The target was a serine/threonine protein kinase from Streptomyces.

Target sequence: MYNAPEGFSVALPQGWKRLSEDIRPGNSAYRILFGADGDPRTLTITFSQQLRSSDPVAVWRDDVEPALSQADIGFQRIGVIRAATYRGRSSADMEWLSDFEGTRIRTLGRGFLVGENTGYSLRWTTPAADWNDTANRQALDAFFRTFRE

Starting minibinder sequence: SKRLRMIIYEDIIDWLYYAPFAEDPDEDLYYLYMKYVDEGNGEAFLKVLPRTLKKRLLKAAKKKGDKEAVELVKKYL

Folding the sequences together gives this model.
């Protein structure tokens, strides 16, 4: 179990560490990228207090998806943006494909609210060809099951 | 290295993720670029950055009066 100085905890695969980060004063907002040498998968955890909506579906639909689809990254949403409850909080998932160096990448993002206009995003990214591998599904499950703010 | 390029890619995705909520997302993109320039990795950043975002970065670099950034971004456009 990894315990972050920013106050969250999550189970990480062996050898995973912070690869990149951007942390605002007082941990008022942050992004932290996790991964390991030789592993093409990543996990990104973000925290924001400036969301434009208290509806996580609207945040994906109206803010995030338009930005990604306009960026010439080969963006393609998979299925629908799916509303849910995550640990008793309003949440929404979006899955999408994009391109990295000729490889198709698949991402599952889960955004959830912890207050008005305040929320987390958990983003799991892996090569699309590996999406259904047992090890990948188990690791993805562990992140979403063990994340605690 | 491939590791560096993957980190850059994810930083760009993160910037895209937050751009709708930012006061000046193009200025943020310029500062993200400068982070890599300061580490000696400016060209690696530009090789990963999608063309449409290179155009946005070019405009931001011109606004900042950063002639070196303008010239390098044009090279990779």
């Amino acid at each position: 179990m990894y315990n972050a100085p920013e106050g969250f905890s999550v189970a990480l695969p062996q050898g995973w560490k912070r690869l990149s980060e951007d942390i605002r004063p007082g941990n008022s907002a942050y992004r932290i990228l996790f991964g390991a040498d030789g592993d093409p998968r990543t996990l990104t955890i973000t925290f924001s207090q400036q969301l434009r909506s208290s509806d996580p579906v609207a945040v994906w639909r109206d803010d995030v998806e338009p930005a990604l689809s306009q960026a010439d990254i080969g963006f393609q949403r998979i299925g629908v943006i799916r509303a849910a409850t995550y640990r008793g909080r309003s949440s929404a998932d979006m899955e999408w494909l994009s391109d990295f160096e000729g490889t198709r990448i698949r991402t599952l993002g889960r955004g959830f609210l912890v207050g008005e206009n305040t929320g987390y995003s958990l983003r799991w990214t892996t090569p699309a060809a590996d999406w259904n591998d047992t090890a990948n599904r188990q690791a993805l499950d562990a992140f979403f099951r063990t994340f605690r703010e | 290295s491939k590791r560096l390029r993957m980190i850059i890619y994810e930083d760009i995705i993160d910037w895209l993720y937050y751009a709708p909520f930012a006061e000046d997302p193009d200025e943020d993109l310029y500062y993200l670029y400068m982070k890599y320039v300061d580490e000696g990795n400016g060209e690696a950043f530009l090789k990963v950055l999608p063309r449409t975002l290179k155009k946005r970065l070019l405009k931001a670099a011109k606004k900042k009066g950063d002639k070196e950034a303008v010239e390098l971004v044009k090279k990779y456009l």

All structures and binding effects described here were computed, and none was measured.

## Trial 1: Binder position 10

Aspartate in place of Glu10 left computed binding about level. Glu10, on the binder's first helix, rested against the target's Leu33. The shorter aspartate preserved that contact and the negative charge, and it also met the target's Thr42. Side-chain length seemed to matter little here, and the starting design remained the running best.

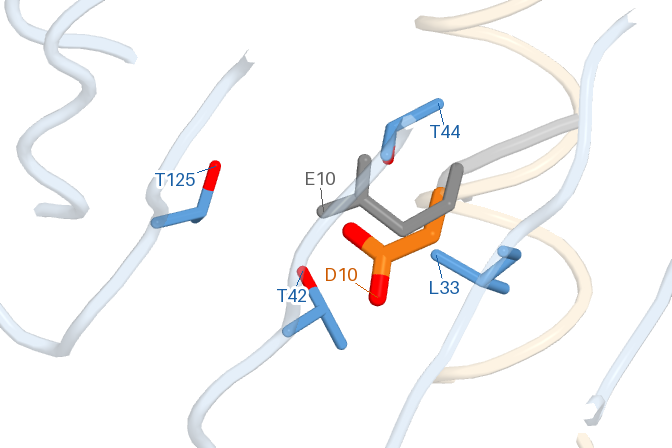
Aspartate (orange) in place of Glu10 (gray), with target residues Leu33, Thr42, Thr44 and Thr125 in blue. Dashes in these pictures mark polar contacts in a single prediction; the text follows the consensus of the predictions, so the two can differ.

## Trial 2: Binder position 13

Glutamine in place of Ile13 was expected to reduce affinity. This first-helix isoleucine lay against the target's Leu68, whereas glutamine formed a hydrogen bond with the target's Ser98. The binder's Thr52 also lost its hold on target residues Ala71 and Asp72. A polar group must shed water to enter an interface, so the new bond may not have repaid the loss of hydrophobic contact. Isoleucine stayed.

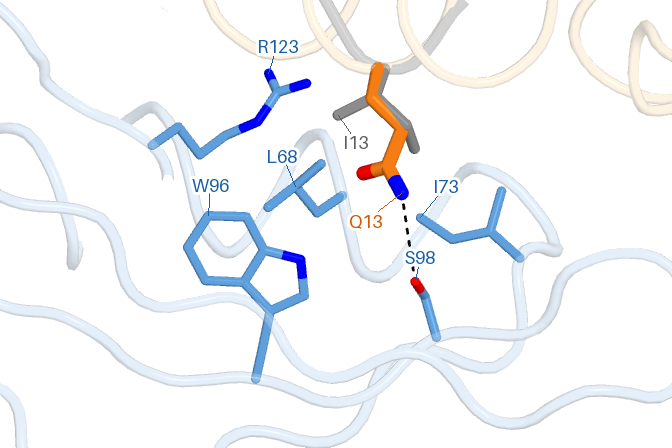
Glutamine in place of Ile13, near the target's Leu68, Trp96 and Ser98.

## Trial 3: Binder position 52

With serine in place of Thr52, computed binding hardly moved. Threonine, on the fourth helix, hydrogen-bonded to the backbone of the target's Ala71 and leaned on neighbouring Asp72. Serine, a methyl group smaller, only grazed that stretch. Gains elsewhere, including a salt bridge from the binder's Glu10 to the target's Arg123, may have compensated, or the threonine contacts may have been worth little. The substitution was not kept.

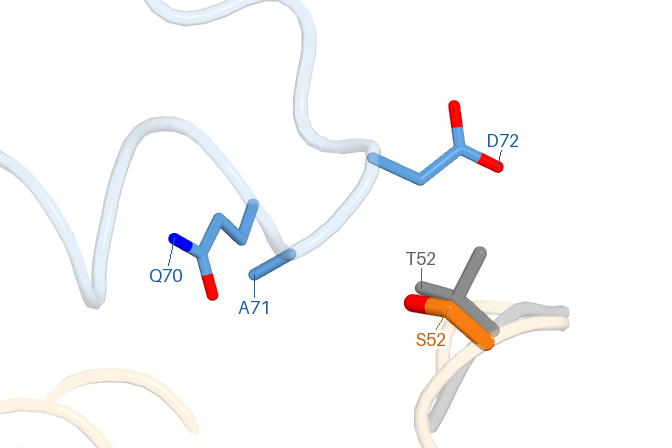
Serine in place of Thr52, beside the target's Gln70, Ala71 and Asp72.

## Trial 4: Binder position 6

Arginine in place of Met6 was expected to enhance affinity. From the first helix, methionine had nestled among the target's Pro40, Thr42 and Phe100. Arginine still lay along Phe100 and added hydrogen bonds to the target's Thr125 and the backbone of Pro40. Its hydrocarbon stem and polar tip probably suited a site that offered both an aromatic surface and hydrogen-bond acceptors. This variant became the running best.

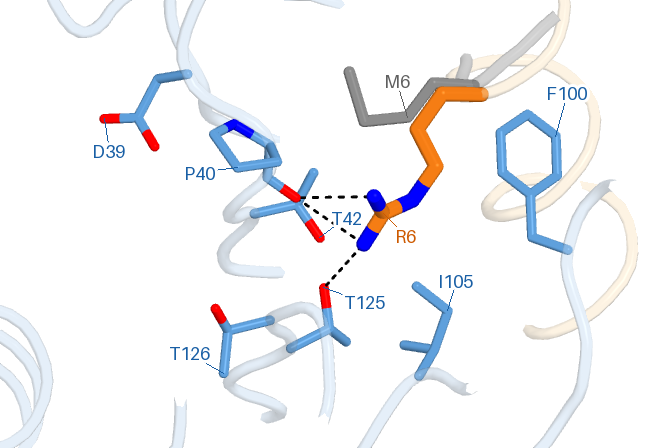
Arginine in place of Met6, among the target's Pro40, Thr42, Phe100 and Thr125.

## Trial 5: Binder position 52

With valine in place of Thr52, computed binding went up. In the running best, threonine now only skimmed target residues Gln70 to Asp72, while valine settled against Ala71. The two side chains have nearly the same shape, but valine carries a methyl where threonine has a hydroxyl, which likely made it a better partner for a nonpolar alanine. Val52 was carried forward with Arg6.

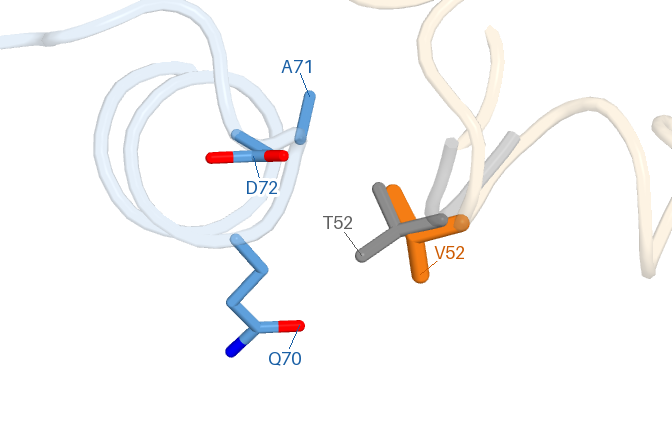
Valine in place of Thr52, beside the target's Gln70, Ala71 and Asp72.

## Trial 6: Binder position 14

Glutamate in place of Asp14 sent computed binding down. The aspartate, on the first helix, formed a salt bridge with the target's Arg31. Glutamate still touched Arg31 but paired its charge with the target's Arg123 and hydrogen-bonded to nearby Thr46. These contacts looked reasonable and did not explain the decline, although the longer side chain may have been harder to accommodate. It was not adopted.

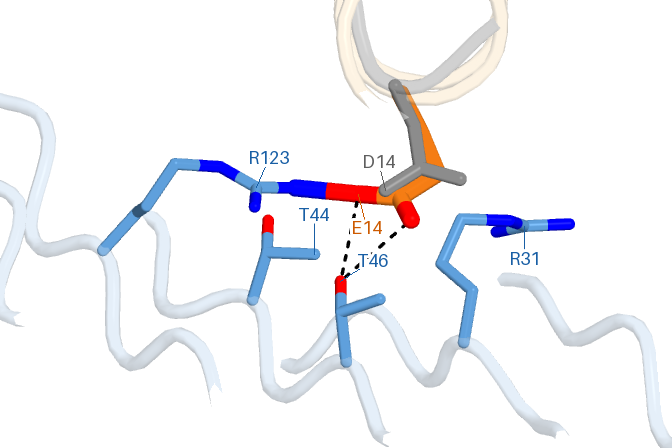
Glutamate in place of Asp14, with the target's Arg31, Thr46 and Arg123.

## Trial 7: Binder position 14

Glycine in place of Asp14 was expected to enhance affinity. Lacking a side chain, it gave up the salt bridge and made only glancing contact with the target's Arg31 and Arg123. Meanwhile, the binder's Tyr18 came to rest on the target's Tyr30, and the binder's Lys35 no longer sat close to the like-charged Arg31. Glycine usually destabilizes a helix, so the result suggested that freeing space here outweighed both that cost and the lost ion pair. Gly14 joined Arg6 and Val52 in the running best.

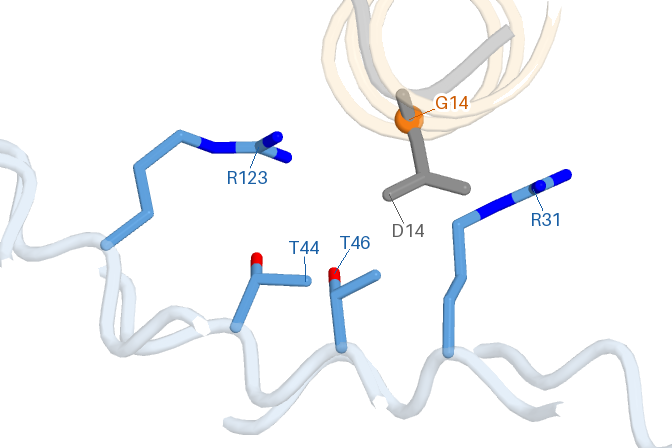
Glycine in place of Asp14, with the target's Arg31, Thr44, Thr46 and Arg123.

## Trial 8: Binder position 9

With lysine in place of Tyr9, computed binding went down sharply. This first-helix tyrosine lay against the target's Asp99 and Phe100 and hydrogen-bonded to Ser98 and the Asp99 backbone on the same strand. Lysine retained the backbone bond and the Phe100 contact, and even formed a salt bridge with the target's Asp72, but it lost the bond to Ser98. The binder's Tyr18 also lost its bond to the backbone of the target's Phe47. A flexible, charged chain was apparently a poor substitute for the rigid phenol, and tyrosine stayed.

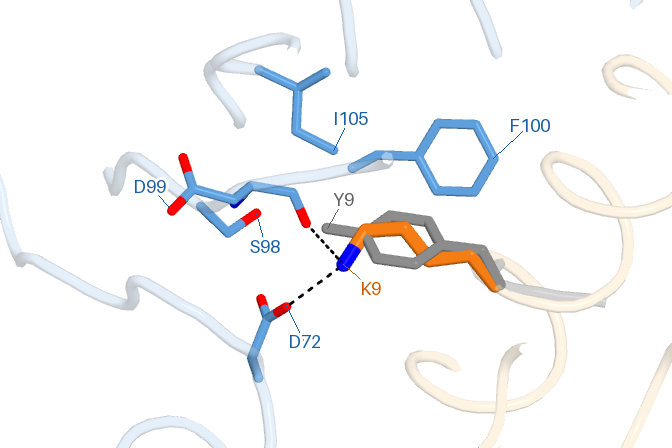
Lysine in place of Tyr9, near the target's Asp72, Ser98, Asp99 and Phe100.

## Trial 9: Binder position 9

Histidine in place of Tyr9 was expected to reduce affinity. Its smaller ring still met the target's Phe100, but the hydrogen bonds to Ser98 and the Asp99 backbone disappeared. Together with the lysine result, this suggested that the site favored both an aromatic ring and the reach of tyrosine's hydroxyl. The running best was unchanged.

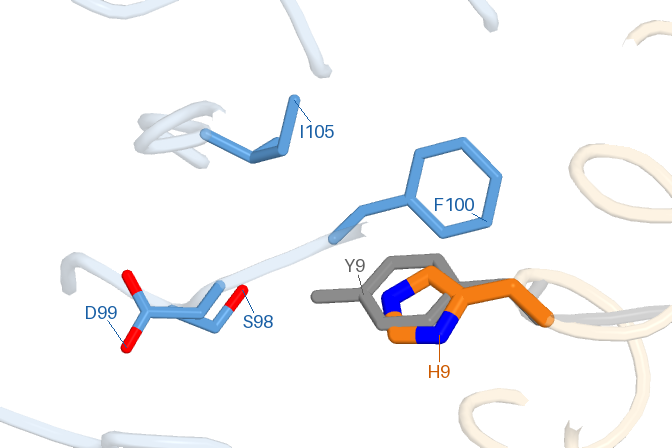
Histidine in place of Tyr9, near the target's Ser98, Asp99 and Phe100.

## Trial 10: Binder position 52

Tyrosine in place of Val52 brought computed binding down. Valine's contact with the target's Ala71 was lost, and the large ring merely brushed the adjacent Gln70. Farther away, the binder's Ile13 parted from the target's Arg123, and the binder's Tyr17 from the target's Trp96. The position seemed to reward a compact nonpolar fit more than added surface, so valine was retained.

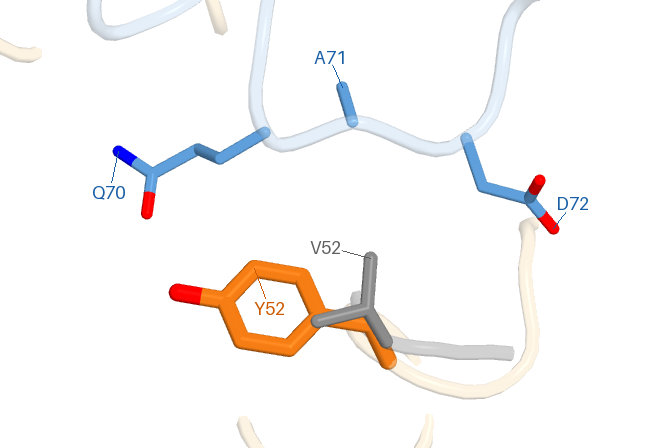
Tyrosine in place of Val52, beside the target's Gln70, Ala71 and Asp72.

## Trial 11: Binder position 28

Glutamate in place of Asp28 was expected to leave affinity much the same. From the second helix, either acid formed a salt bridge with the target's Arg24. That flexible arginine could presumably adjust to a partner longer by a methylene group. Aspartate remained in the running best.

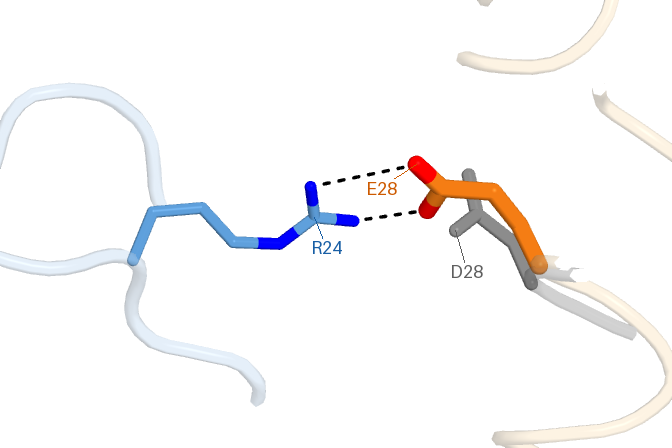
Glutamate in place of Asp28, with the target's Arg24.

## Trial 12: Binder position 3

Tryptophan in place of Arg3 made no clear difference to computed binding. Near the start of the first helix, arginine engaged a target loop through a salt bridge to Asp37 and hydrogen bonds to the backbones of Ala36 and Asp39. Tryptophan kept the Ala36 bond and spread over the target's Leu19, Ala36 and Asp37. The added surface contact may have balanced the lost polar interactions, and arginine stayed.

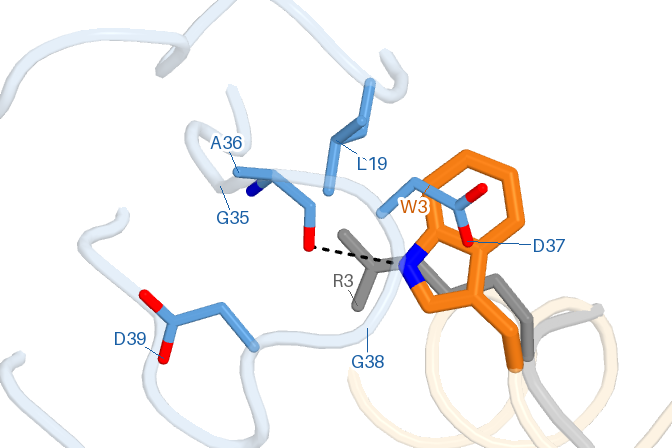
Tryptophan in place of Arg3, near the target's Leu19, Ala36, Asp37 and Asp39.

## Trial 13: Binder position 14

Isoleucine in place of Gly14 was expected to reduce affinity. The branched side chain reached the target's Arg31 and Thr44, but other contacts gave way: the binder's Tyr18 left the target's Tyr30, and the binder's Asp28 lost its salt bridge to the target's Arg24. Filling this space probably disturbed the surrounding fit. Glycine was retained.

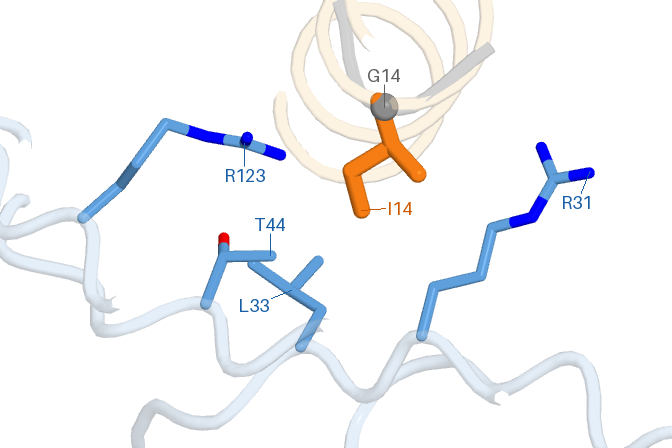
Isoleucine in place of Gly14, with the target's Arg31, Leu33, Thr44 and Arg123.

## Trial 14: Binder position 35

With arginine in place of Lys35, computed binding held steady. The lysine, on the second helix, hydrogen-bonded to the target's Ser20. Arginine bonded to the backbone of the target's Glu21 instead and brought its positive charge near the target's Arg31. Trading polar partners beside a like charge seemed to offer no net benefit, and lysine stayed.

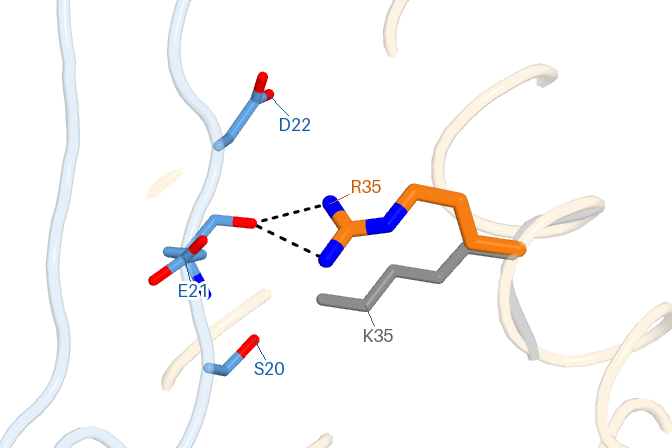
Arginine in place of Lys35, beside the target's Ser20, Glu21 and Asp22.

## Trial 15: Binder position 10

Histidine in place of Glu10 was expected to have little effect on affinity. It gave up glutamate's salt bridge to the target's Arg123, but kept the Leu33 contact, touched the target's Thr125 and hydrogen-bonded to the target's Thr42. Nearby, the binder's Arg6 lost its hydrogen bonds to target residues Pro40 and Thr125. Gains and losses appeared to cancel, and the substitution was not carried forward.

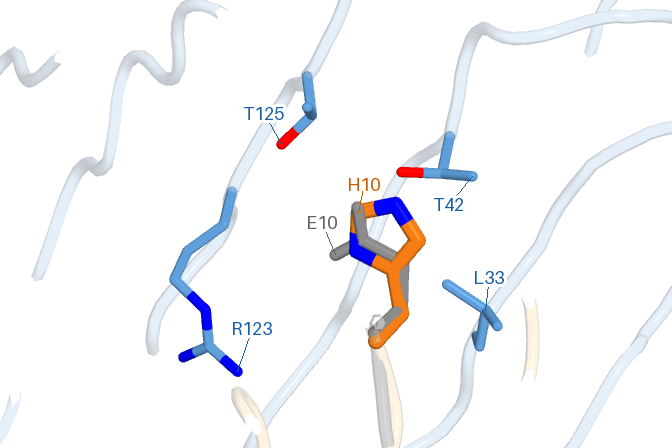
Histidine in place of Glu10, among the target's Leu33, Thr42, Arg123 and Thr125.

## Trial 16: Binder position 3

Methionine in place of Arg3 left computed binding essentially unchanged. It lay against the target's Leu19 and Asp37 without reproducing arginine's salt bridge or hydrogen bonds. As with tryptophan, the positive charge seemed dispensable, but the running best kept Arg3.

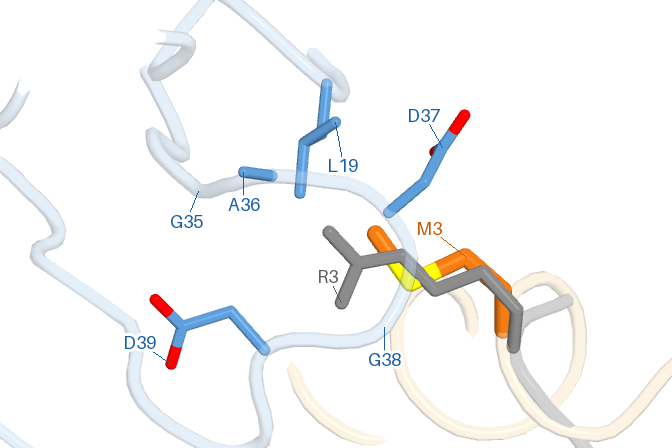
Methionine in place of Arg3, near the target's Leu19, Ala36, Asp37 and Asp39.

## Trial 17: Binder position 14

Tyrosine in place of Gly14 was expected to reduce affinity greatly. Where glycine had left room, the ring pressed against the target's Arg31 and Thr46. The binder's Arg6 lost its bond to the target's Thr125, the binder's Tyr9 lost its contacts with the target's Asp99, and the binder's Lys35 again sat near the like-charged Arg31. Bulk here probably disrupted the seating of the first helix, in keeping with the other variants at this position. Glycine stayed.

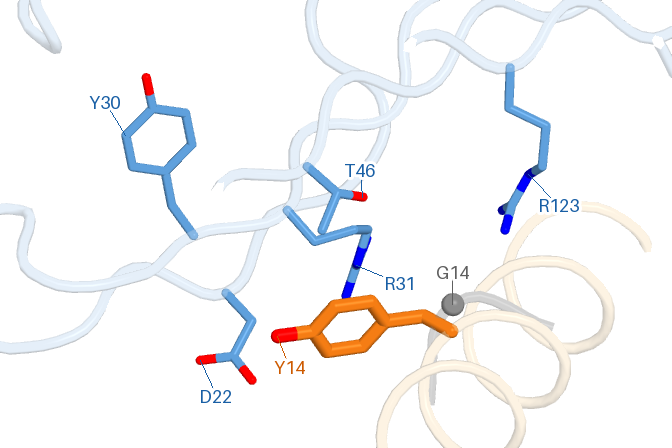
Tyrosine in place of Gly14, with the target's Tyr30, Arg31, Thr46 and Arg123.

## Trial 18: Binder position 3

With valine in place of Arg3, computed binding stayed about where it was. Valine made none of arginine's polar contacts and scarcely reached the target's Asp37 and Gly38. Since almost nothing replaced the lost interactions, the simplest reading of all the variants here was that this position contributed little. Arginine was retained.

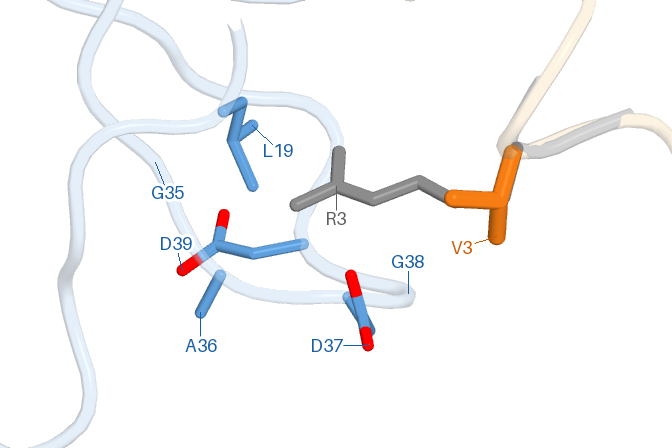
Valine in place of Arg3, near the target's Ala36, Asp37, Gly38 and Asp39.

## The final design and what the target favored

The best design overall came from trial 7 and carried arginine in place of Met6, glycine in place of Asp14 and valine in place of Thr52. Its computed binding was far above that of the starting design, and its interface was predicted with confidence.

Final minibinder sequence: SKRLRRIIYEDIIGWLYYAPFAEDPDEDLYYLYMKYVDEGNGEAFLKVLPRVLKKRLLKAAKKKGDKEAVELVKKYL

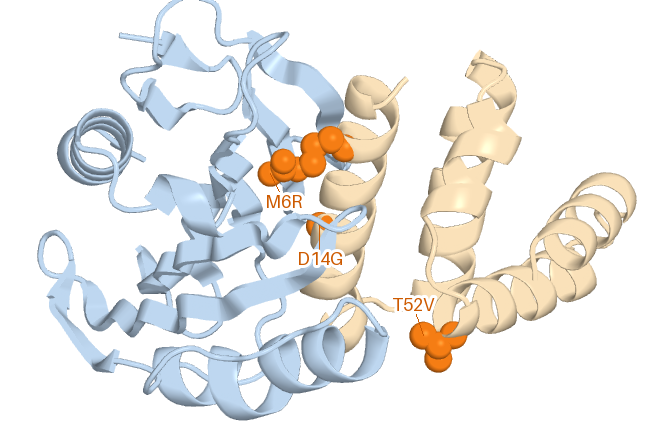
The final complex, with the target in pale blue, the binder in pale orange and the substituted positions 6, 14 and 52 as orange spheres.

The binder's first helix carried most of the modelled interface. Its Ile7 lay on the target's Leu19 and Leu33, and its Leu16 on the target's Leu68 and Ala71. Farther along, Tyr17, Tyr18, Pro20 and Phe21 covered a target surface that included Tyr30, Leu51, Trp60, Val64, Ala67 and Trp96. None of these binder positions was varied, so their importance was inferred from contacts alone.

Among the binder positions tested, the predictions favored arginine at 6, lying along the target's Phe100 while donating hydrogen bonds, and tyrosine at 9, reaching the target's Ser98 and Asp99. They preferred hydrophobic isoleucine to glutamine at 13, glycine at 14 opposite the target's Arg31 and Arg123, and a compact, nonpolar valine at 52 against the target's Ala71. Binder positions 3 and 10 tolerated varied chemistry, and 28 and 35 accepted substitutions of the same charge. The changes to avoid, by these predictions, were removing the tyrosine at 9, putting a polar amide at 13, placing a large ring at 52 and adding bulk at 14, even when the new side chain made contacts of its own.